Interviewer: The target is a DUF4178 domain-containing protein from Jannaschia.

Its sequence: MAADLRSCPNCGGALPRLLAHARMVDCEFCGSSIVVDDQVVAKAGEAGEMLDAPELIGLGRAVQLGDFGIFTATGHVRYDYGRGHWDEYHGSFLTGDLVWVSVDEGDVAMQTPLPKSEWPHARDAFRLGGEVTVRNINWRVSEVENATCVAFRGQLPEPVAVGDVHMYANLSAPGGLILSGERWDGGMAWFAGQWIDPFEVRPA

The starting minibinder: YLENRTFAETVQVHLAFIQKMLDELADPEISDEDRARYSFMLTYFRYLLAENDKAHAADNRRTGRGPGQ

In silico complex, binder last:
């Protein structure tokens, strides 16, 4: 009976219904960062502070992303890269397709993970001005920086920890395409997609 | 970004978006939905411009590298 409830392991407050892909969730009552692993929930830290600001994309608020469809974010991570911050949103289209949407000073990108078999070699991909070929497209590294996780809210498909630092690289190609890599101690991830005109992020 | 930008280029992009929104809001045939949307976008880009000014001022106090050269 009582064992069917999913409760925050720190404060006992009710957690939201967990999405099938959730690996992280914040507790709305105590602000704990909760790791989710095969139905097991454990406190992993604090979810961090989010300053209020005008939001082009917000958790739970559906938006039309250009011609791609109606997207609703269910997870939000804020990163600091020394000279500013940007936001990453995870969520789904009405079709159920999952996507990351980044918002960086009004620039919007929509990306999905690359399979590991498609990853570029890290040596060339994390060097400013480096060049790699991915999916038969030539990419040039335009930005390499360190990012610190400042905060997260909602549900995320991967573990994050406030205070963790990773290196990221952004790569560009003609036609409004973007390729991004993240590299940290013990891991790497790659994402490919495209820029979206911020004026094409419309109320749904 | 579609491409890496300097602070000055970013300011010019934000100013261009602000001007675009003012032009759209001046259209007498604008719908109520578009008026609300463009009013929000104007507020949003003014916020971004103000945040860029604060970041730029902070960089000037530090002996650090400028962006986008």
């Amino acid at each position: 009976m009582a064992a069917d409830l999913r409760s925050c392991p720190n404060c006992g407050g009710a957690l939201p219904r967990l999405l099938a892909h959730a690996r992280m969730v914040d507790c709305e009552f105590c602000g704990s960062s909760i790791v989710v692993d095969d139905q097991v929930v454990a406190k992993a830290g604090e979810a961090g502070e989010m300053l209020d600001a005008p939001e082009l994309i917000g958790l739970g608020r559906a938006v039309q992303l250009g011609d791609f469809g109606i997207f609703t974010a269910t997870g939000h991570v804020r990163y600091d890269y020394g000279r500013g911050h940007w936001d990453e949103y995870h969520g789904s289209f009405l079709t159920g397709d999952l996507v990351w949407v980044s918002v960086d000073e009004g620039d919007v990108a929509m990306q999905t993970p690359l399979p590991k078999s498609e990853w570029p070699h890290a040596r060339d991909a994390f060097r400013l001005g480096g060049e790699v070929t991915v999916r038969n497209i030539n990419w040039r590294v335009s930005e390499v920086e360190n990012a610190t996780c400042v905060a997260f809210r909602g549900q995320l498909p991967e573990p994050v920890a406030v205070g963790d630092v990773h290196m990221y690289a952004n790569l560009s190609a003609p036609g409004g395409l973007i390729l991004s890599g993240e590299r940290w101690d013990g891991g790497m991830a790659w994402f490919a997609g495209q820029w979206i005109d911020p004026f094409e992020v419309r109320p749904a | 970004y579609l491409e890496n930008r300097t602070f000055a280029e970013t300011v010019q992009v934000h100013l261009a978006f602000i001007q675009k929104m003012l032009d759209e809001l001046a259209d007498p045939e604008i719908s109520d939905e578009d008026r609300a949307r463009y009013s929000f976008m104007l507020t949003y880009f003014r916020y971004l411009l103000a945040e860029n000014d604060k970041a730029h001022a902070a960089d000037n106090r530090r002996t650090g590298r400028g962006p986008g050269q």

All structures and binding outcomes here are computational estimates, and none has been measured.

The first candidate makes the binder changes Y1->G and M41->A. Y1 rests on target E105, and M41, in helix 2, on target L56 and F199. Should this count as a gain in binding?

Designer: No, it is predicted to lose binding, so the start remains the running best. No reliable bound arrangement emerges. Alanine may leave a gap over the hydrophobic patch that methionine covers, though neither change is tested alone.

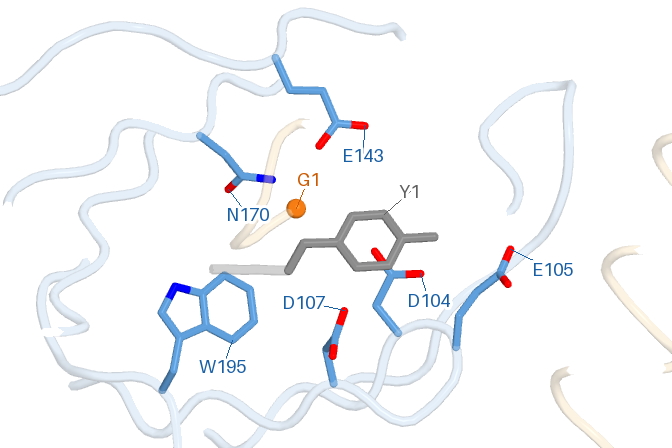
Y1->G is overlaid on the earlier pose near target D104, E105 and N170, with the old side chain gray, the new residue orange and target residues blue. Here and below, any dashes link polar atoms that lie close in one sampled model; the discussion ignores those that don't recur across predictions.

Interviewer: Take Y1->K with H14->F. Y1 lies against target E105, whose backbone shares a hydrogen bond with binder H14 in helix 1. What happens to the interaction?

Designer: Nothing notable; it is predicted to hold, and neither change is kept. K1 forms salt bridges with target D104 and E105, while F14 only rests against E105. The new charge pairs may offset the lost hydrogen bond.

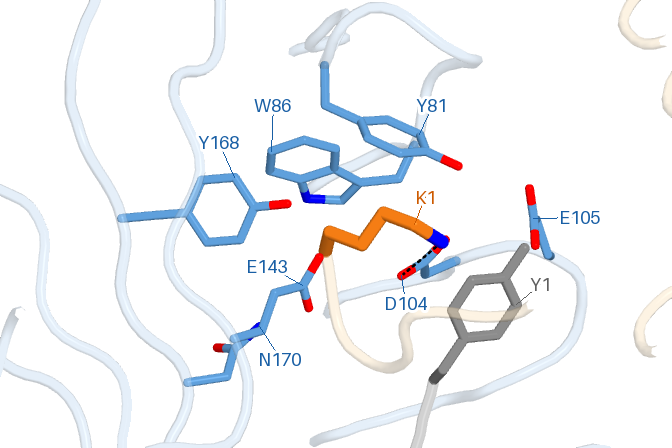
Y1->K is shown in the new pose, old binder overlaid, among target Y81, W86, D104 and E105.

Interviewer: In helix 2, binder F40 covers target E55 and L56, and binder Y47 covers target A53 and P54. Would swapping the running best for the candidate with F40->R and Y47->F improve our hit?

Designer: No, it is a predicted setback and is dropped. There is no trustworthy pose to read. Arginine may suit the leucine surface poorly, or the tyrosine hydroxyl may matter; the pair cannot separate these.

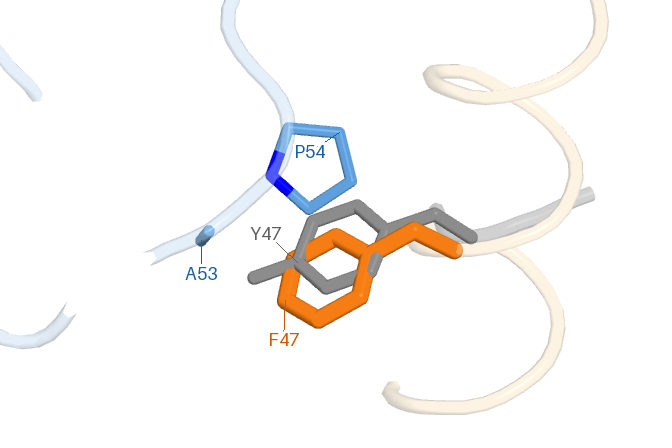
Y47->F is shown beside target A53 and P54.

Interviewer: Next come Y1->M, again starting from contact with target E105, and D59->E, where helix 2 grazes target R83. Is binding better or worse than with the running best?

Designer: Neither; modelled binding looks about equal, so the start still stands. M1 lies against target Y81 and D104 and hydrogen-bonds through its backbone, which may need no particular side chain. E59 has no lasting contact.

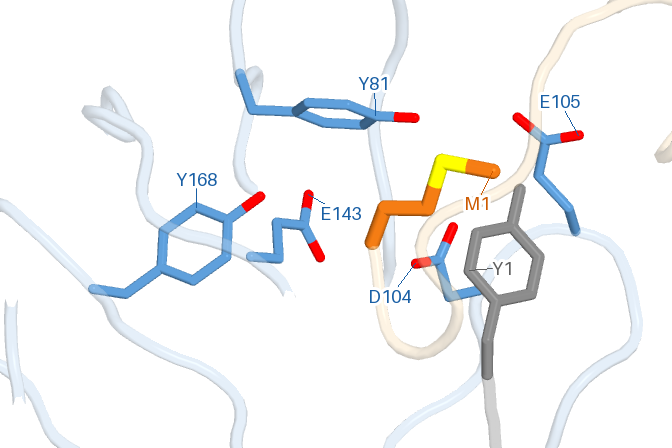
Y1->M is shown in the new pose, old binder overlaid, near target Y81, D104 and Y168.

Interviewer: Consider Y44->H with L48->Y in helix 2. Y44 sits on target P54, L56 and G106, and L48 on target E105. Worth it?

Designer: Not for binding; no change is expected, so neither stays. The pose shifts. H44 leaves target P54 but hydrogen-bonds to the G106 backbone, while Y48 spreads over target V103, E105 and G106, perhaps compensating for the smaller ring at 44.

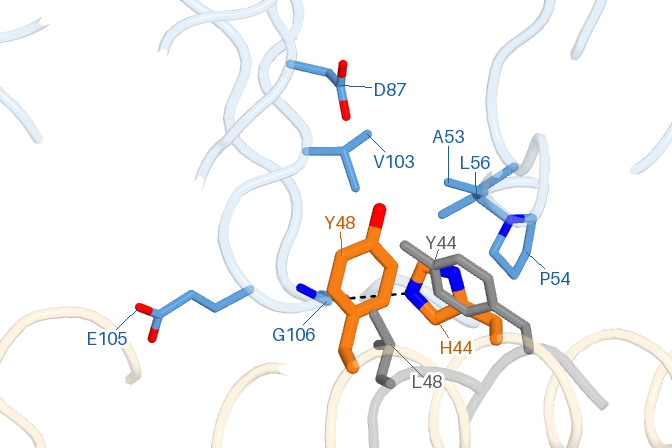
Y44->H and L48->Y are shown with target P54, L56, V103, E105 and G106.

Interviewer: In helix 1, binder F17 touches target P198 and F199, and binder K20 also touches F199. Does F17->R with K20->I improve or worsen binding?

Designer: It improves predicted binding greatly and becomes the running best. R17 forms a salt bridge with target D107, both new residues touch F199, and binder H14 now hydrogen-bonds to the side chain of target E105. Arginine plausibly suits this border between acidic and hydrophobic surfaces, having a charged tip on a long stem, though its effect is not isolated.

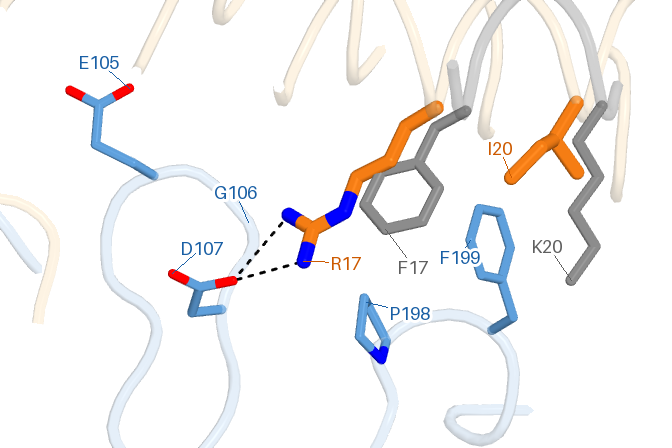
F17->R and K20->I are shown near target D107, P198 and F199.

Interviewer: Now F45->M with Y47->A. In helix 2, F45 leans on target F199, and Y47 on target A53 and P54. Is this a gain-of-binding variant?

Designer: No, it loses modelled binding and is discarded. M45 makes no stable contact, and A47 reaches only target P54. Removing both rings probably leaves hydrophobic surface uncovered.

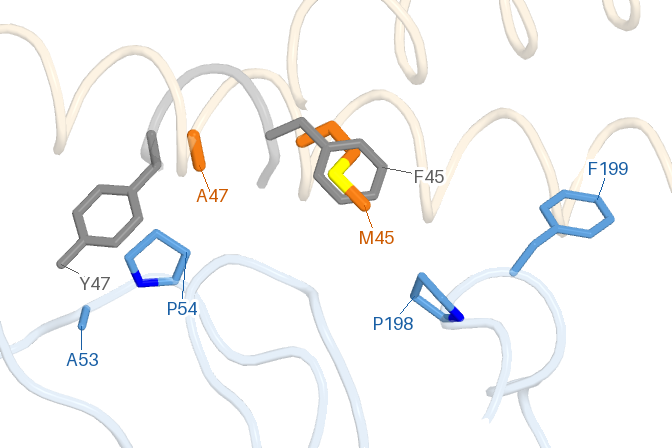
Y47->A and F45->M are shown with target A53, P54, P198 and F199.

Interviewer: Binder F7 brushes target R83. R37, in helix 2, hydrogen-bonds to the target F199 backbone and lies along R202 and P203. What do F7->W and R37->E do to the interaction?

Designer: It holds in the prediction, and neither is adopted. W7 has no steady partner, and E37 keeps only target P203. A new salt bridge from binder D34 to target R202 may make up the difference.

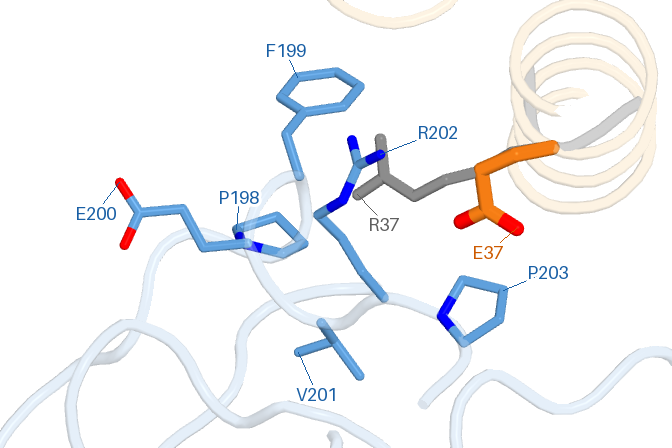
R37->E is shown near target F199, R202 and P203.

Interviewer: E3, in the binder's opening loop, has no stable contact, while Y44 covers target P54, L56 and G106. Would E3->K with Y44->L improve our hit?

Designer: No, a predicted setback, so the running best stands. K3 reaches target D107 and W195, but L44 misses target G106. Leucine may be too short to replace the ring, though K3 could share the blame.

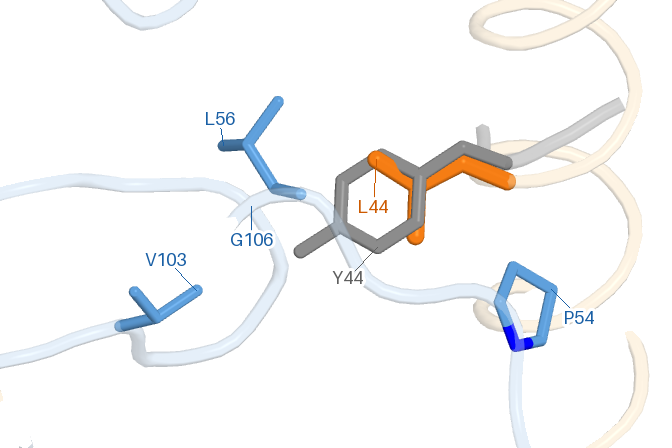
Y44->L is shown with target P54, L56 and G106.

Interviewer: Binder I20 and M21 both rest on target F199. With I20->K and M21->S, is binding better or worse?

Designer: Better, as computed, and both carry forward. The restored K20 still touches target F199, while S21 only skims it. Binder Y38 now meets F199, and binder M41 meets target P198. A smaller residue at 21 may let helix 2 settle in. Isoleucine at 20 also looks dispensable, which hints at R17 for the earlier gain.

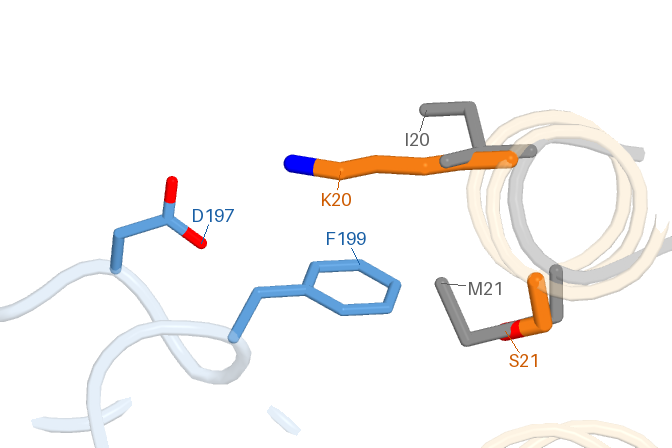
I20->K and M21->S are shown beside target D197 and F199.

Interviewer: Then Y38->K with Y44->S, replacing the binder's rings on target F199 and on target P54, L56 and G106. Worth it?

Designer: Probably not; binding is predicted to fall sharply, and both are rejected. K38 hardly reaches target F199. S44 hydrogen-bonds to the target P54 backbone but gives up L56 and G106, and binder M41 also loses L56. A polar bond apparently cannot repay so much lost packing.

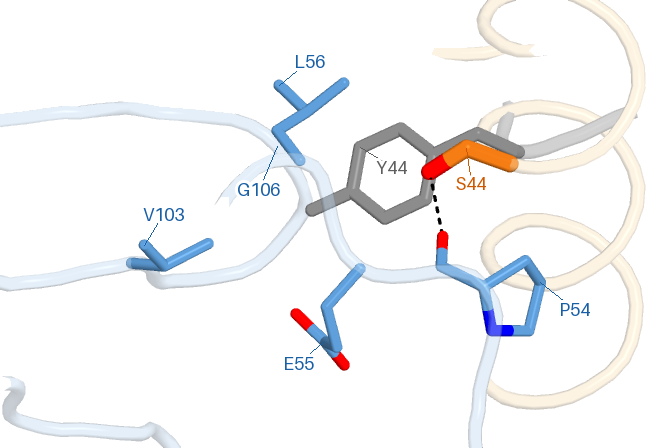
Y44->S is shown with target P54, L56 and G106.

Interviewer: Binder E3 now touches target W195, and binder R62 grazes target G82. Do E3->Y and R62->T improve or worsen binding?

Designer: Neither; the prediction looks neutral, and they are left out. Y3 lies against target D107 and W195, while T62 has no lasting contact. The added packing brings no evident benefit.

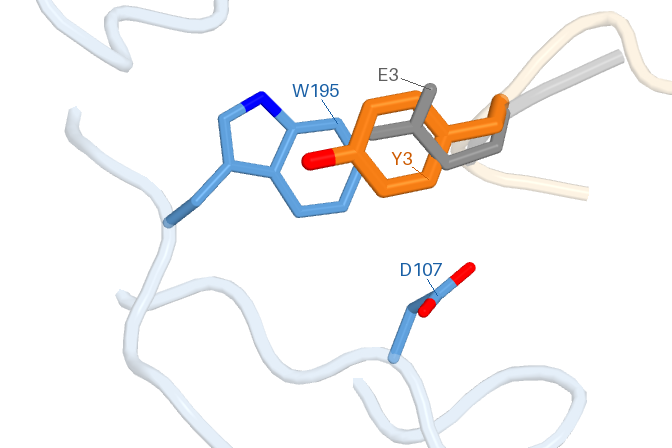
E3->Y is shown beside target D107 and W195.

Interviewer: Binder Y1 now touches target D104, its backbone bonding to N170. Binder R37 still bonds to the target F199 backbone and touches R202 and P203. Should Y1->G with R37->F count as a gain?

Designer: Yes, it gains predicted binding and becomes the running best. G1 makes backbone hydrogen bonds to target Y168 and N170, and F37 covers target F199, R202 and P203. Binder D34 and Y38 add a salt bridge and a hydrogen bond to R202. Glycine's flexibility, the ring's packing or both may help. Since glycine is tolerated here, M41->A looks the likelier cause of the first candidate's loss.

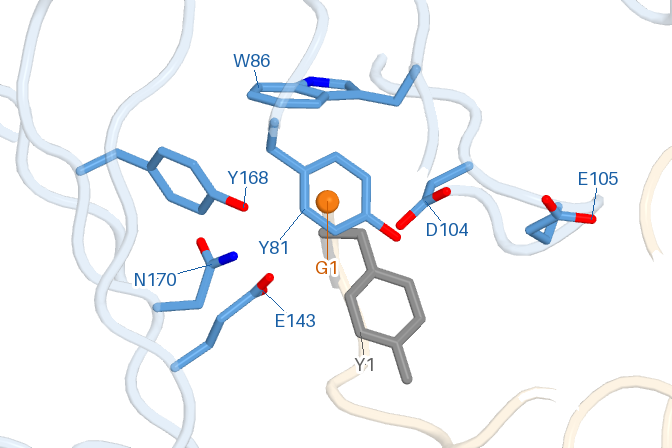
Y1->G is shown among target D104, Y168 and N170.

Interviewer: Binder N4 touches target E143, and binder T43 has no steady partner. What do N4->D and T43->I do to the interaction?

Designer: Nothing notable is predicted, so neither stays. D4 only brushes target S142, and I43 target P54, suggesting that both sit at the rim.

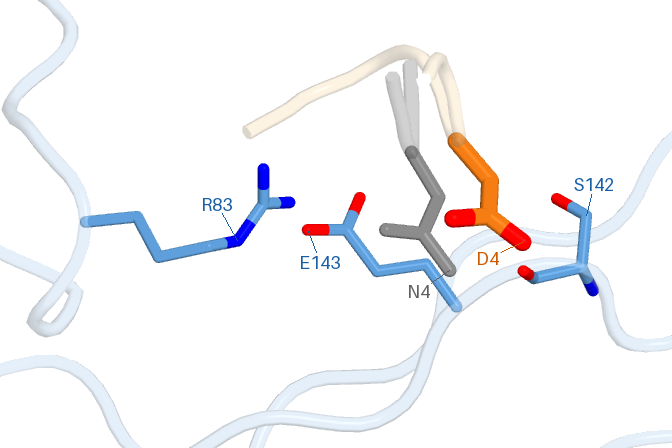
N4->D is shown near target R83, S142 and E143.

Interviewer: Binder G1 bonds through its backbone to target Y168 and N170, and binder N4 rests on target E143. Would G1->H with N4->R be an improvement?

Designer: No, it computes as a sideways step and is not kept. H1 hydrogen-bonds to target Y81 and D104, and R4 forms a salt bridge with target D107. The contacts do not explain why nothing is gained.

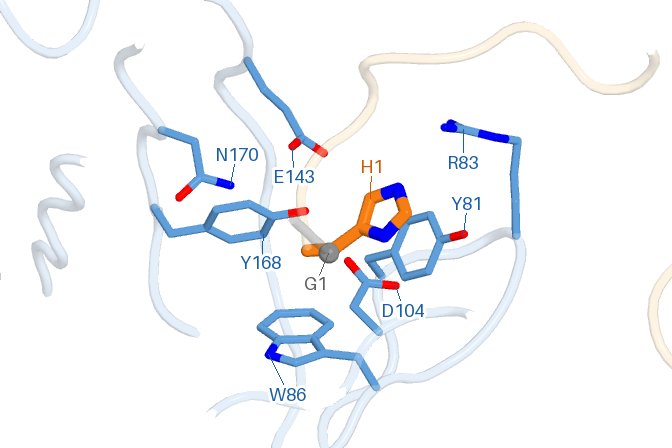
G1->H is shown among target Y81, W86, D104, Y168 and N170.

Interviewer: Binder Y38 touches target F199 and hydrogen-bonds to R202, while binder L48 meets target E105. Is Y38->W with L48->Y better or worse?

Designer: Neither; modelled binding is about equal, and the running best stands. W38 keeps target F199 without the hydrogen bond, and Y48 keeps target E105. Preserving the packing may be enough.

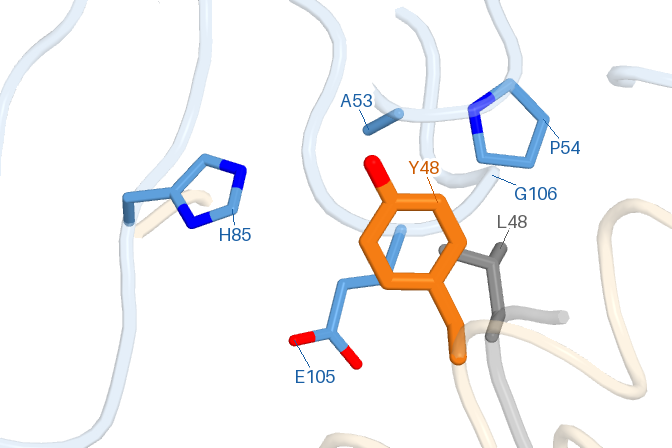
L48->Y is shown near target P54, E105 and G106.

Interviewer: How about T10->K with F37->Q? T10, in helix 1, skims target E105, and F37 covers target F199, R202 and P203. Worth it?

Designer: Not for binding; no change is expected, and neither is adopted. K10 forms a salt bridge with target E105 but approaches the target's positive R83. Q37 trades some packing for a hydrogen bond to the target F199 backbone. Gains and costs may cancel.

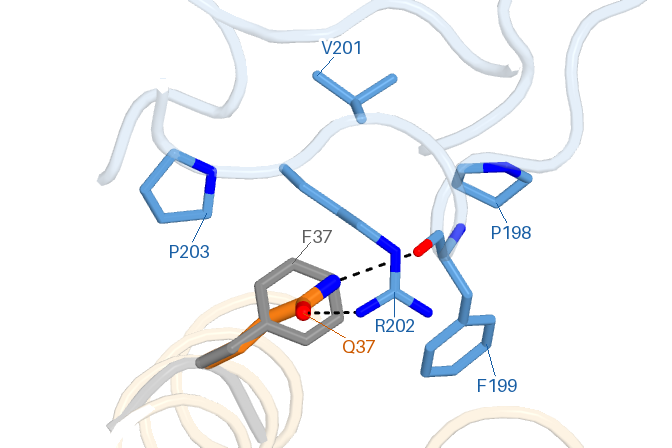
F37->Q is shown with target F199, R202 and P203.

Interviewer: Binder D32 and K54, in helix 2, have no stable target contact. Do D32->E and K54->E improve or worsen binding?

Designer: Neither; the candidate is predicted to be neutral and is set aside. Neither glutamate engages the target, which probably explains why even a charge reversal matters little.

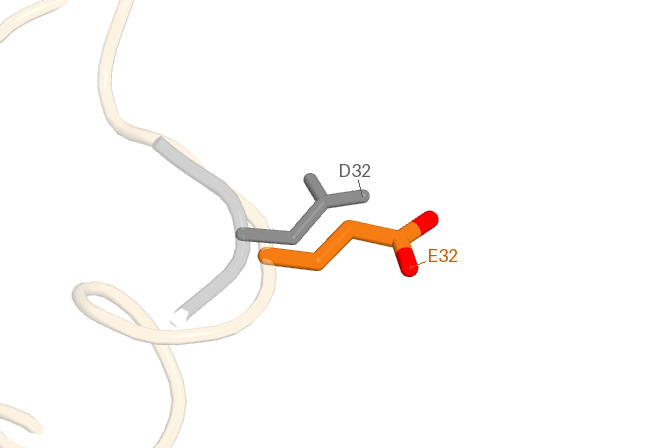
D32->E is shown with no target residue close enough to draw.

Interviewer: Which design is best overall?

Designer: The one carrying Y1->G, F17->R, M21->S and R37->F. It is predicted to bind far better than the start, with a confidently modelled interface.

Its sequence: GLENRTFAETVQVHLARIQKSLDELADPEISDEDRAFYSFMLTYFRYLLAENDKAHAADNRRTGRGPGQ

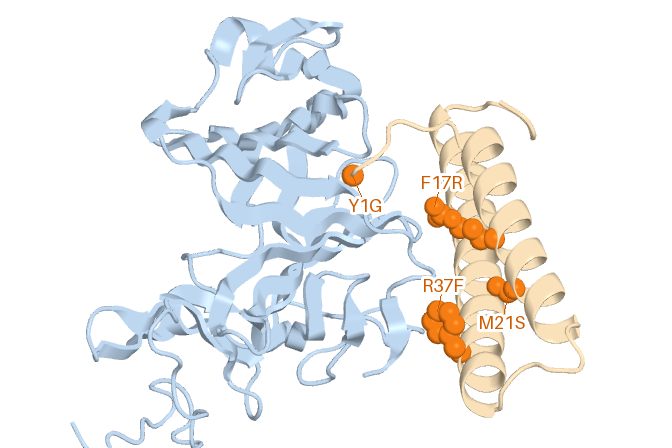
The final complex shows the target pale blue, the binder pale orange and side chains differing from the start as orange spheres.

Interviewer: What does this target want from a binder?

Designer: The predictions favor a hydrophobic, largely aromatic face on helix 2. Binder F40, Y44 and Y47 cover the target stretch from A53 to L56, binder F37, Y38 and F45 gather around target F199, and binder M41 bridges both patches. Position 37 also tolerates polar residues.

In helix 1, they favor R17 pairing with target D107, H14 bonding to target E105, and a small residue at 21 alongside K20. Position 1 appears to need only its backbone bonds, so glycine serves.

They disfavor shrinking M41, putting a positive charge at 40, or replacing the rings at 38, 44, 45 and 47 with nonaromatic side chains, though each warning rests on paired changes. Extra side-chain contacts in the opening loop bring no predicted gain.